Nanobody binding to a Penicillium HPt domain

A cysteine sat among the helices of the binding site, with nonpolar side chains nearby and lysines and an arginine farther along the surface. The target was an HPt domain-containing protein from Penicillium, possibly a single domain of it, and the binder was a nanobody. All structures were modelled, and every statement about binding is a prediction drawn from those models, not a measurement.

Target sequence: MEKNELNIKLKGVLDMTVFSQLLEMDEEEDRKSSSTALYGFIERGQEKVDYMEIALSKRDFVSLIFKSESLQQCAAALGFRKFHESCENIERVGAMMSIHGEVAEAIEMFRLTLIKEEIGNLNDSLLSARTAINSFYKDSS

Starting nanobody: QVQLQESGGGLVQPGGSLRLSCAASGTIAWLFTLGWYRQAPGKERELVASIDWRKKTRYAESVEGRFTISRDNVKNTLYLQMNSLKPEDTAMYYCRDLLTFSWGQGTQVTVSS

Computed backbone of the complex, before any changes:
Amino acid sequence: MEKNELNIKLKGVLDMTVFSQLLEMDEEEDRKSSSTALYGFIERGQEKVDYMEIALSKRDFVSLIFKSESLQQCAAALGFRKFHESCENIERVGAMMSIHGEVAEAIEMFRLTLIKEEIGNLNDSLLSARTAINSFYKDSS
Amino acid sequence: QVQLQESGGGLVQPGGSLRLSCAASGTIAWLFTLGWYRQAPGKERELVASIDWRKKTRYAESVEGRFTISRDNVKNTLYLQMNSLKPEDTAMYYCRDLLTFSWGQGTQVTVSS
């Protein structure tokens, strides 16, 4: 992948200011500190997104919001902007689902659809991030 | 994996102070976002404070201005300074890498006359 193409892909998934600061943490030439942090987020984030899908299927919005809030903070810390945005949307819509009272079934189903779409966006963000980050660290090794 | 061990809890009177410590060992995962959570009897666990690898902090509204989270990267230790303690702060306190799925044993904080 050419350098300009890689930069465009990285900017599409990461805040480049945060990414540059993270690279500055690498005290060794192999960039183990930065790569471990980013891959750790992708792997653990995928596990939590999978649990969020299960929580949604059970209408367990307390668990869903709890995991989303945790991931949101990690995404912000590592510069995963789109992931962070999707977490915020899930939390906002999820909060609307927490209380009764008699909301029309069509509105409830629409909100569930919105949450499902945002979880899809989380998965898309992780895939795009892994692809771009794989290319970056492959060239660095 | 990161291993976390909490300490520093105890019994304290309202208005008192405690400092919680969390010794971290293991690999880099502890470096990017760490937090203190608490669970009061009959309630869900909630985030109290978090600090990221850039030392940017976030606090729950109920503790802002009273609690201070900090980290010492040389000692691999996370701290929570708790001042002006209230009975409502009584809970089991846990430190955690915000991505980890497991909870440790925690340290009990009891604020009572």

Numbering runs sequentially along each chain, not by an antibody scheme. In the starting model, the nanobody's CDR2 lay against target Q21, L22, M25, Q73 and A77. CDR3 reached F41, R44, K48 and the cysteine, C74, while the framework rested on target V62 and F66. Each trial swapped nanobody residues in the incumbent, the best design up to that point.

Trial 1. F32V, in CDR1, came out far ahead in the prediction and became the incumbent. The phenylalanine had only grazed target A37 and L78, whereas valine packed against both and against C74. Nanobody W30 also gained contact with target S33, and W53 with A77, although R96 drew near the like-charged target K48. The smaller side chain probably let the loop settle onto this nonpolar patch.

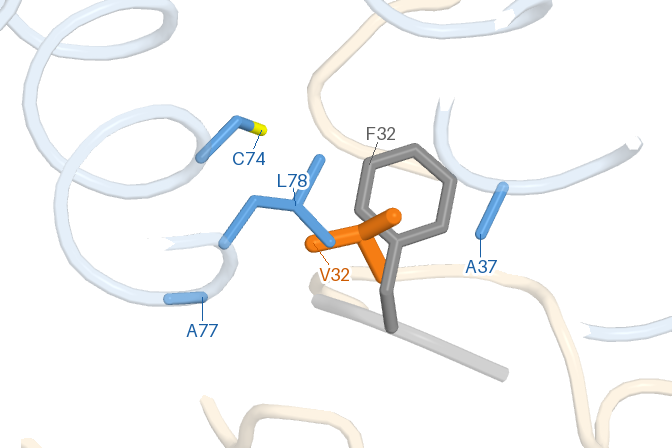
F32V beside target A37, C74, A77 and L78, with the old side chain in gray, the new one in orange and target residues in blue. Dashes in these pictures mark polar contacts in a single prediction; a bond that most other predictions lack is treated as absent in the text.

Trial 2. V32I in CDR1 with L99A in CDR3 was predicted to bind much more weakly, and the pair was dropped. Isoleucine kept target L78 but lost A37 and C74. Leucine had packed on target F41, R44 and C74, while alanine merely brushed R44, K48 and C74. Packing thinned at both positions, so neither swap could be blamed alone.

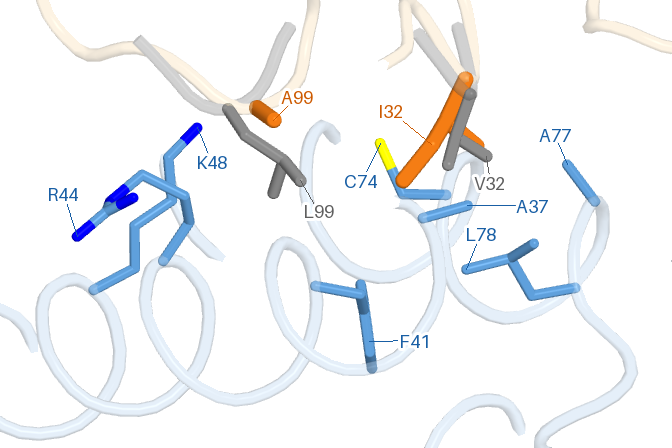
V32I and L99A with target A37, F41, R44, K48, C74, A77 and L78.

Trial 3. W53H, in CDR2, was predicted to destabilize the complex greatly and was discarded. Tryptophan had covered target Q21, L22, M25 and A77 and hydrogen-bonded to the A77 backbone. The histidine variant could not be placed with confidence. A polar ring may be a poor partner for this largely greasy surface.

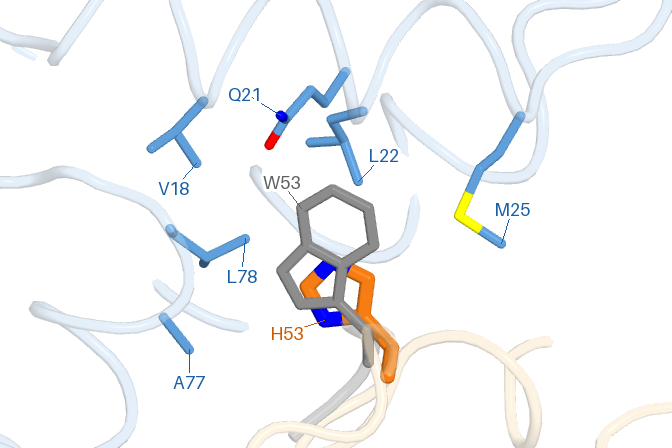
W53H laid onto the incumbent's pose, near target L22, M25 and A77.

Trial 4. With R54F in CDR2 and F101Q in CDR3, predicted binding was sharply reduced, and the incumbent stayed. R54 had leaned on target V18, and F101 on E47, K48, Y51 and K67. One swap removed a charge and the other an aromatic ring, but with no reliable model their effects could not be separated.

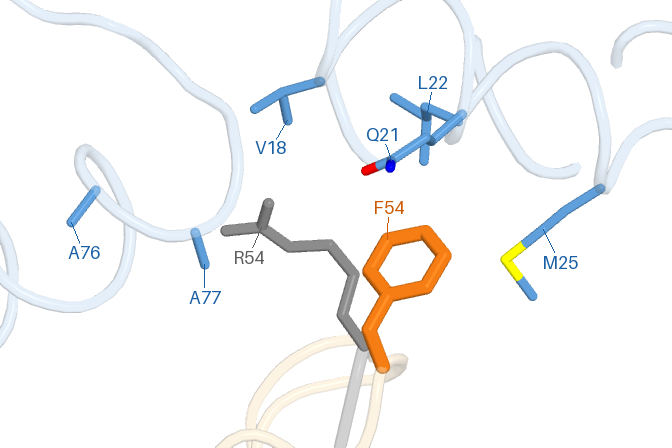
R54F superimposed on the incumbent's pose, near target V18, Q21 and A77.

Trial 5. L99V came out far behind in the prediction and was not kept. The modelled binding mode became uncertain once leucine no longer lay across target F41, R44 and C74. Valine branches right beside the backbone, which might have fitted badly at this point in CDR3.

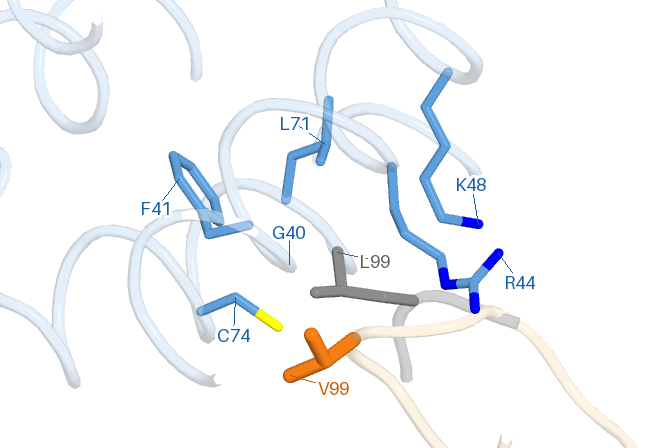
L99V laid onto the incumbent's pose, near target F41, R44 and C74.

Trial 6. T33L in CDR1 with F101N was predicted to bind far more weakly, leaving the incumbent in place. Threonine had lightly touched target Q73, C74 and A77. Leucine may have been too large there, or asparagine a poor substitute for the ring against target K48 and K67. No dependable structure emerged to tell which.

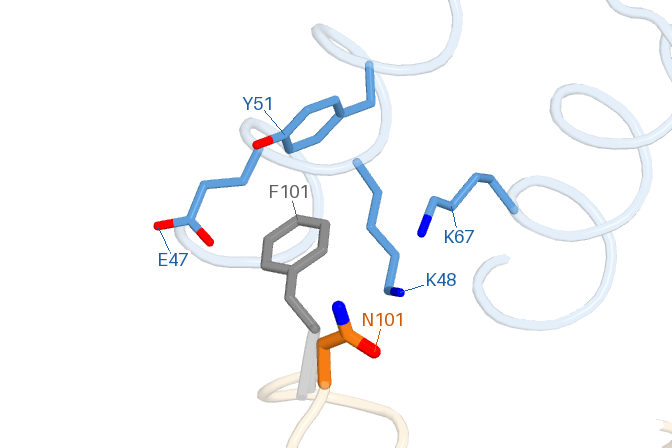
F101N superimposed on the incumbent's pose, with target E47, K48, Y51 and K67.

Trial 7. D52Y in CDR2 with F101Y greatly reduced predicted binding, and both were set aside. D52 had rested on target A77, where a tyrosine might not have had room, while the other swap added a hydroxyl to the ring near target E47, K48, Y51 and K67. The variant's placement was too uncertain to establish a cause.

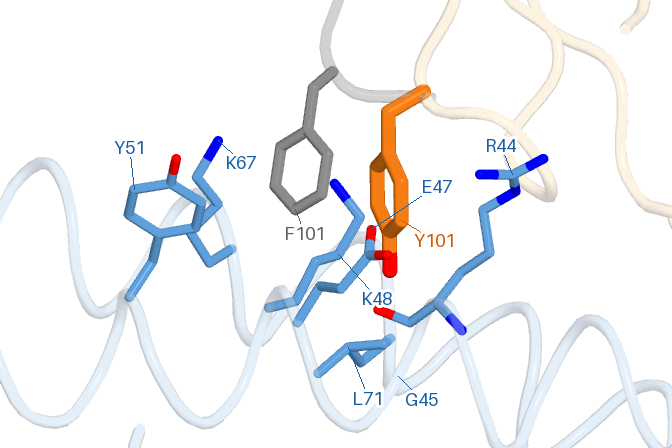
F101Y laid onto the incumbent's pose, near target E47, K48, Y51 and K67.

Trial 8. L98Y, in CDR3, came out behind in the prediction and was dropped. Tyrosine packed on target S70 and Q73 just as leucine had, but its surroundings shifted. Nanobody R96 gained contacts with target F66 and S70, and F101 with S70. Meanwhile V32 lost target A37, and S50 lost its hydrogen bond to target Q73. The larger ring perhaps cost more elsewhere than it added.

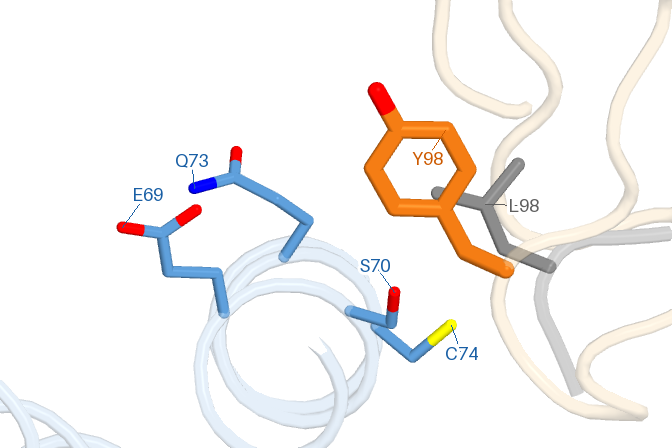
L98Y with target E69, S70, Q73 and C74.

Trial 9. W53N with L98I was predicted to destabilize the complex severely, and the incumbent stood. Asparagine put another polar group where tryptophan had met target L22 and M25, and isoleucine moved the branch point of the side chain facing target S70 and Q73. The model was unreliable. The result echoed W53H, though either swap could have been responsible.

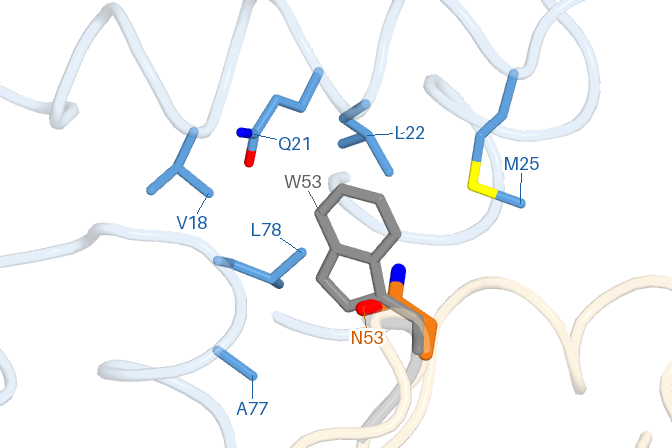
W53N superimposed on the incumbent's pose, near target L22, M25 and A77.

Trial 10. For L99H, predicted binding was greatly reduced, and leucine was retained. No convincing binding mode was found. A rigid, polar ring plausibly suited the space between target F41, R44 and C74 less well than an aliphatic chain.

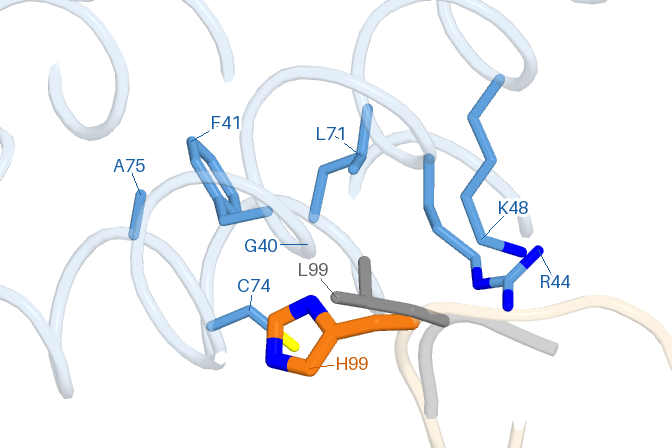
L99H laid onto the incumbent's pose, near target F41, R44 and C74.

Trial 11. T33V in CDR1 with R96M in CDR3 was predicted to stabilize the complex, and this design became the incumbent. Valine, replacing a hydroxyl with a methyl, turned a light touch into packing on target Q73 and C74. Arginine had sat near target K48 and K67, both positive like itself, whereas neutral methionine packed on F66. Nanobody F101 exchanged target E47 and Y51 for S70, and V32 lost A37. Better packing and less repulsion may both have helped.

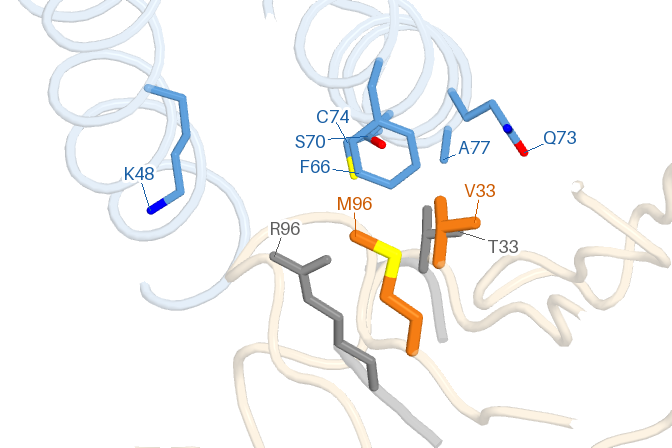
T33V and R96M with target K48, F66, S70, Q73, C74 and A77.

Trial 12. W53L with F101D was predicted to bind more tightly, and both swaps were carried forward. Leucine kept nonpolar contact with target L22, M25 and A77 but gave up Q21 and the backbone hydrogen bond. Phenylalanine had packed on target K48, K67, S70 and L71, while aspartate formed salt bridges with both lysines. Nanobody R54 picked up target V18 and Q21, W30 reached S34, and L98 lost its packing on S70. Charge pairing was a plausible source of the gain, but neither swap was tested alone.

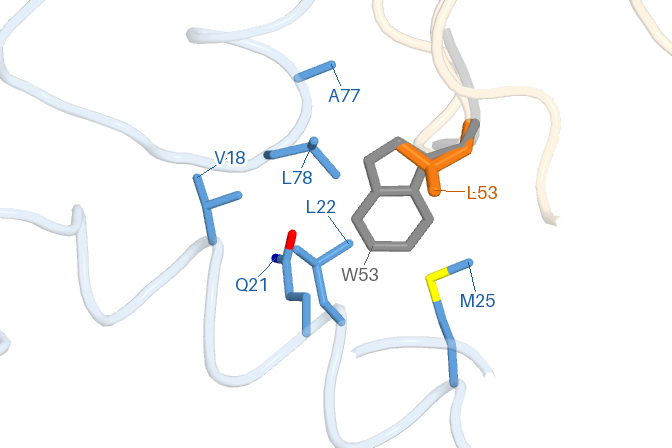
W53L with target V18, Q21, L22, M25, A77 and L78.

Trial 13. L99M left predicted binding essentially unchanged, so the incumbent remained. Methionine reproduced leucine's packing on target F41, R44 and C74 and its backbone hydrogen bond to K48. A flexible, nonpolar chain apparently served equally well.

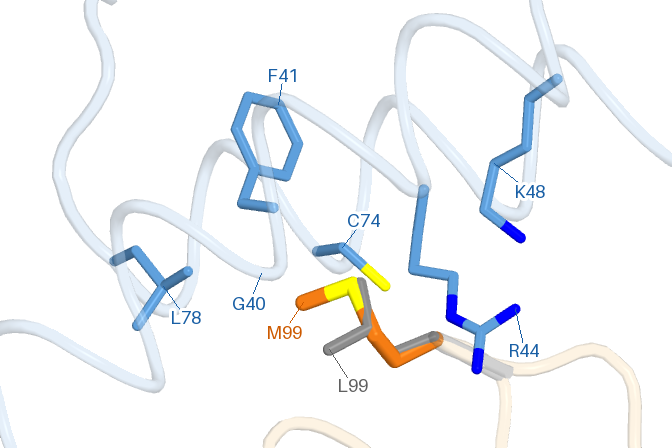
L99M near target F41, R44, K48 and C74.

Trial 14. R58Y in CDR2 with L99A came out about level in the prediction and was not adopted. Arginine had only skimmed target Q73, and tyrosine made no lasting contact. Alanine gave up leucine's packing and the backbone hydrogen bond, just grazing target R44, K48 and C74. The contacts did not explain why this cost so little. It suggested that V32I mattered in trial 2, or that the interface now depended less on L99.

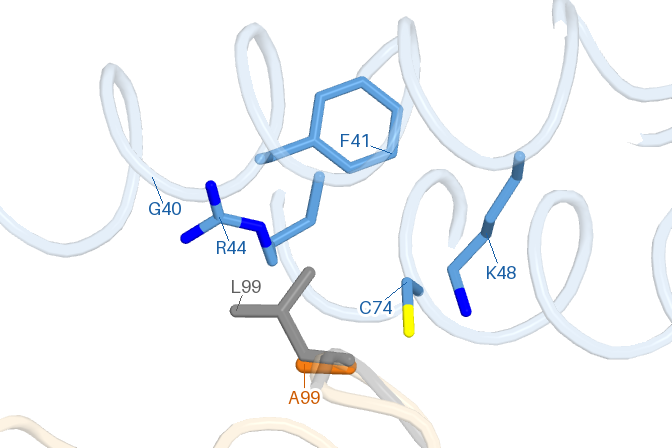
L99A with target G40, F41, R44, K48 and C74.

Trial 15. With D52T in CDR2 and T100A in CDR3, predicted binding was about the same, and the incumbent was kept. Threonine rested on target A77 as aspartate had, while alanine loosened the contact with target R44. Nanobody L53 lost its packing on A77, and R54 on Q21. Neither the charge at 52 nor the hydroxyl at 100 appeared essential.

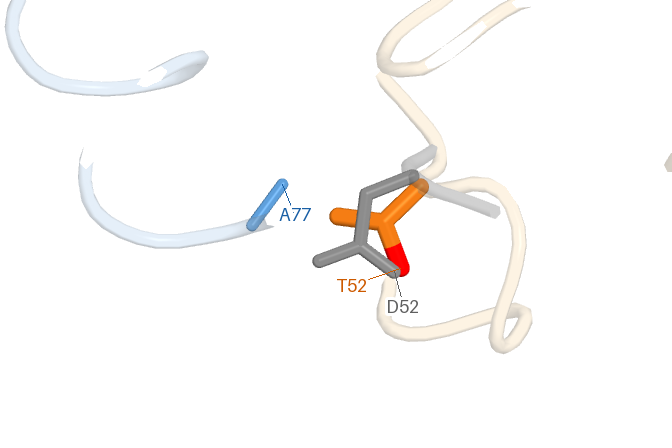
D52T beside target A77.

The best design overall came from trial 12 and carried F32V, T33V, W53L, R96M and F101D. Its interface was modelled with confidence, and it was predicted to bind far more tightly than the starting nanobody.

Final nanobody: QVQLQESGGGLVQPGGSLRLSCAASGTIAWLVVLGWYRQAPGKERELVASIDLRKKTRYAESVEGRFTISRDNVKNTLYLQMNSLKPEDTAMYYCMDLLTDSWGQGTQVTVSS

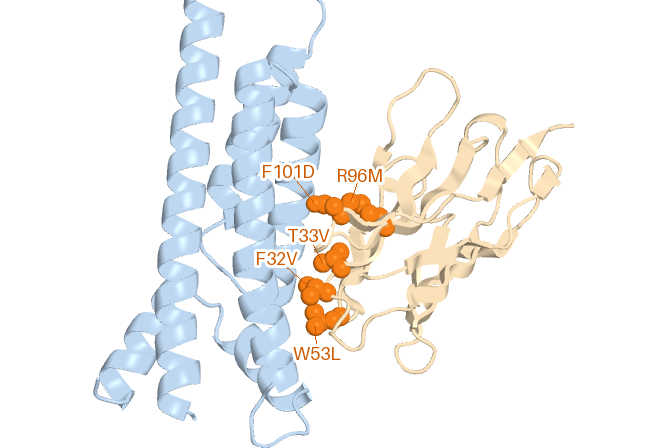
The final complex, with the target in pale blue, the nanobody in pale orange and side chains that differ from the start as orange spheres.

The predictions favored compact nonpolar side chains at nanobody 32 and 33, against target Q73, C74 and L78, with valine at 32 the only gain traced to a single swap. They favored a hydrophobic residue at 53, beside W30, over target L22 and M25. Near target K48 and K67, the preferred designs had an acid at 101 and a neutral methionine at 96, which joined Y37 and W103 on target F66, though each arrived with a partner swap. Leucine suited 98, and leucine or methionine suited 99 against target F41, R44 and C74, with alanine tolerated in one pairing. The predictions argued against aromatic bulk at 32 or 98, histidine at 53, valine or histidine at 99 and, less certainly, a positive charge facing the target's lysines.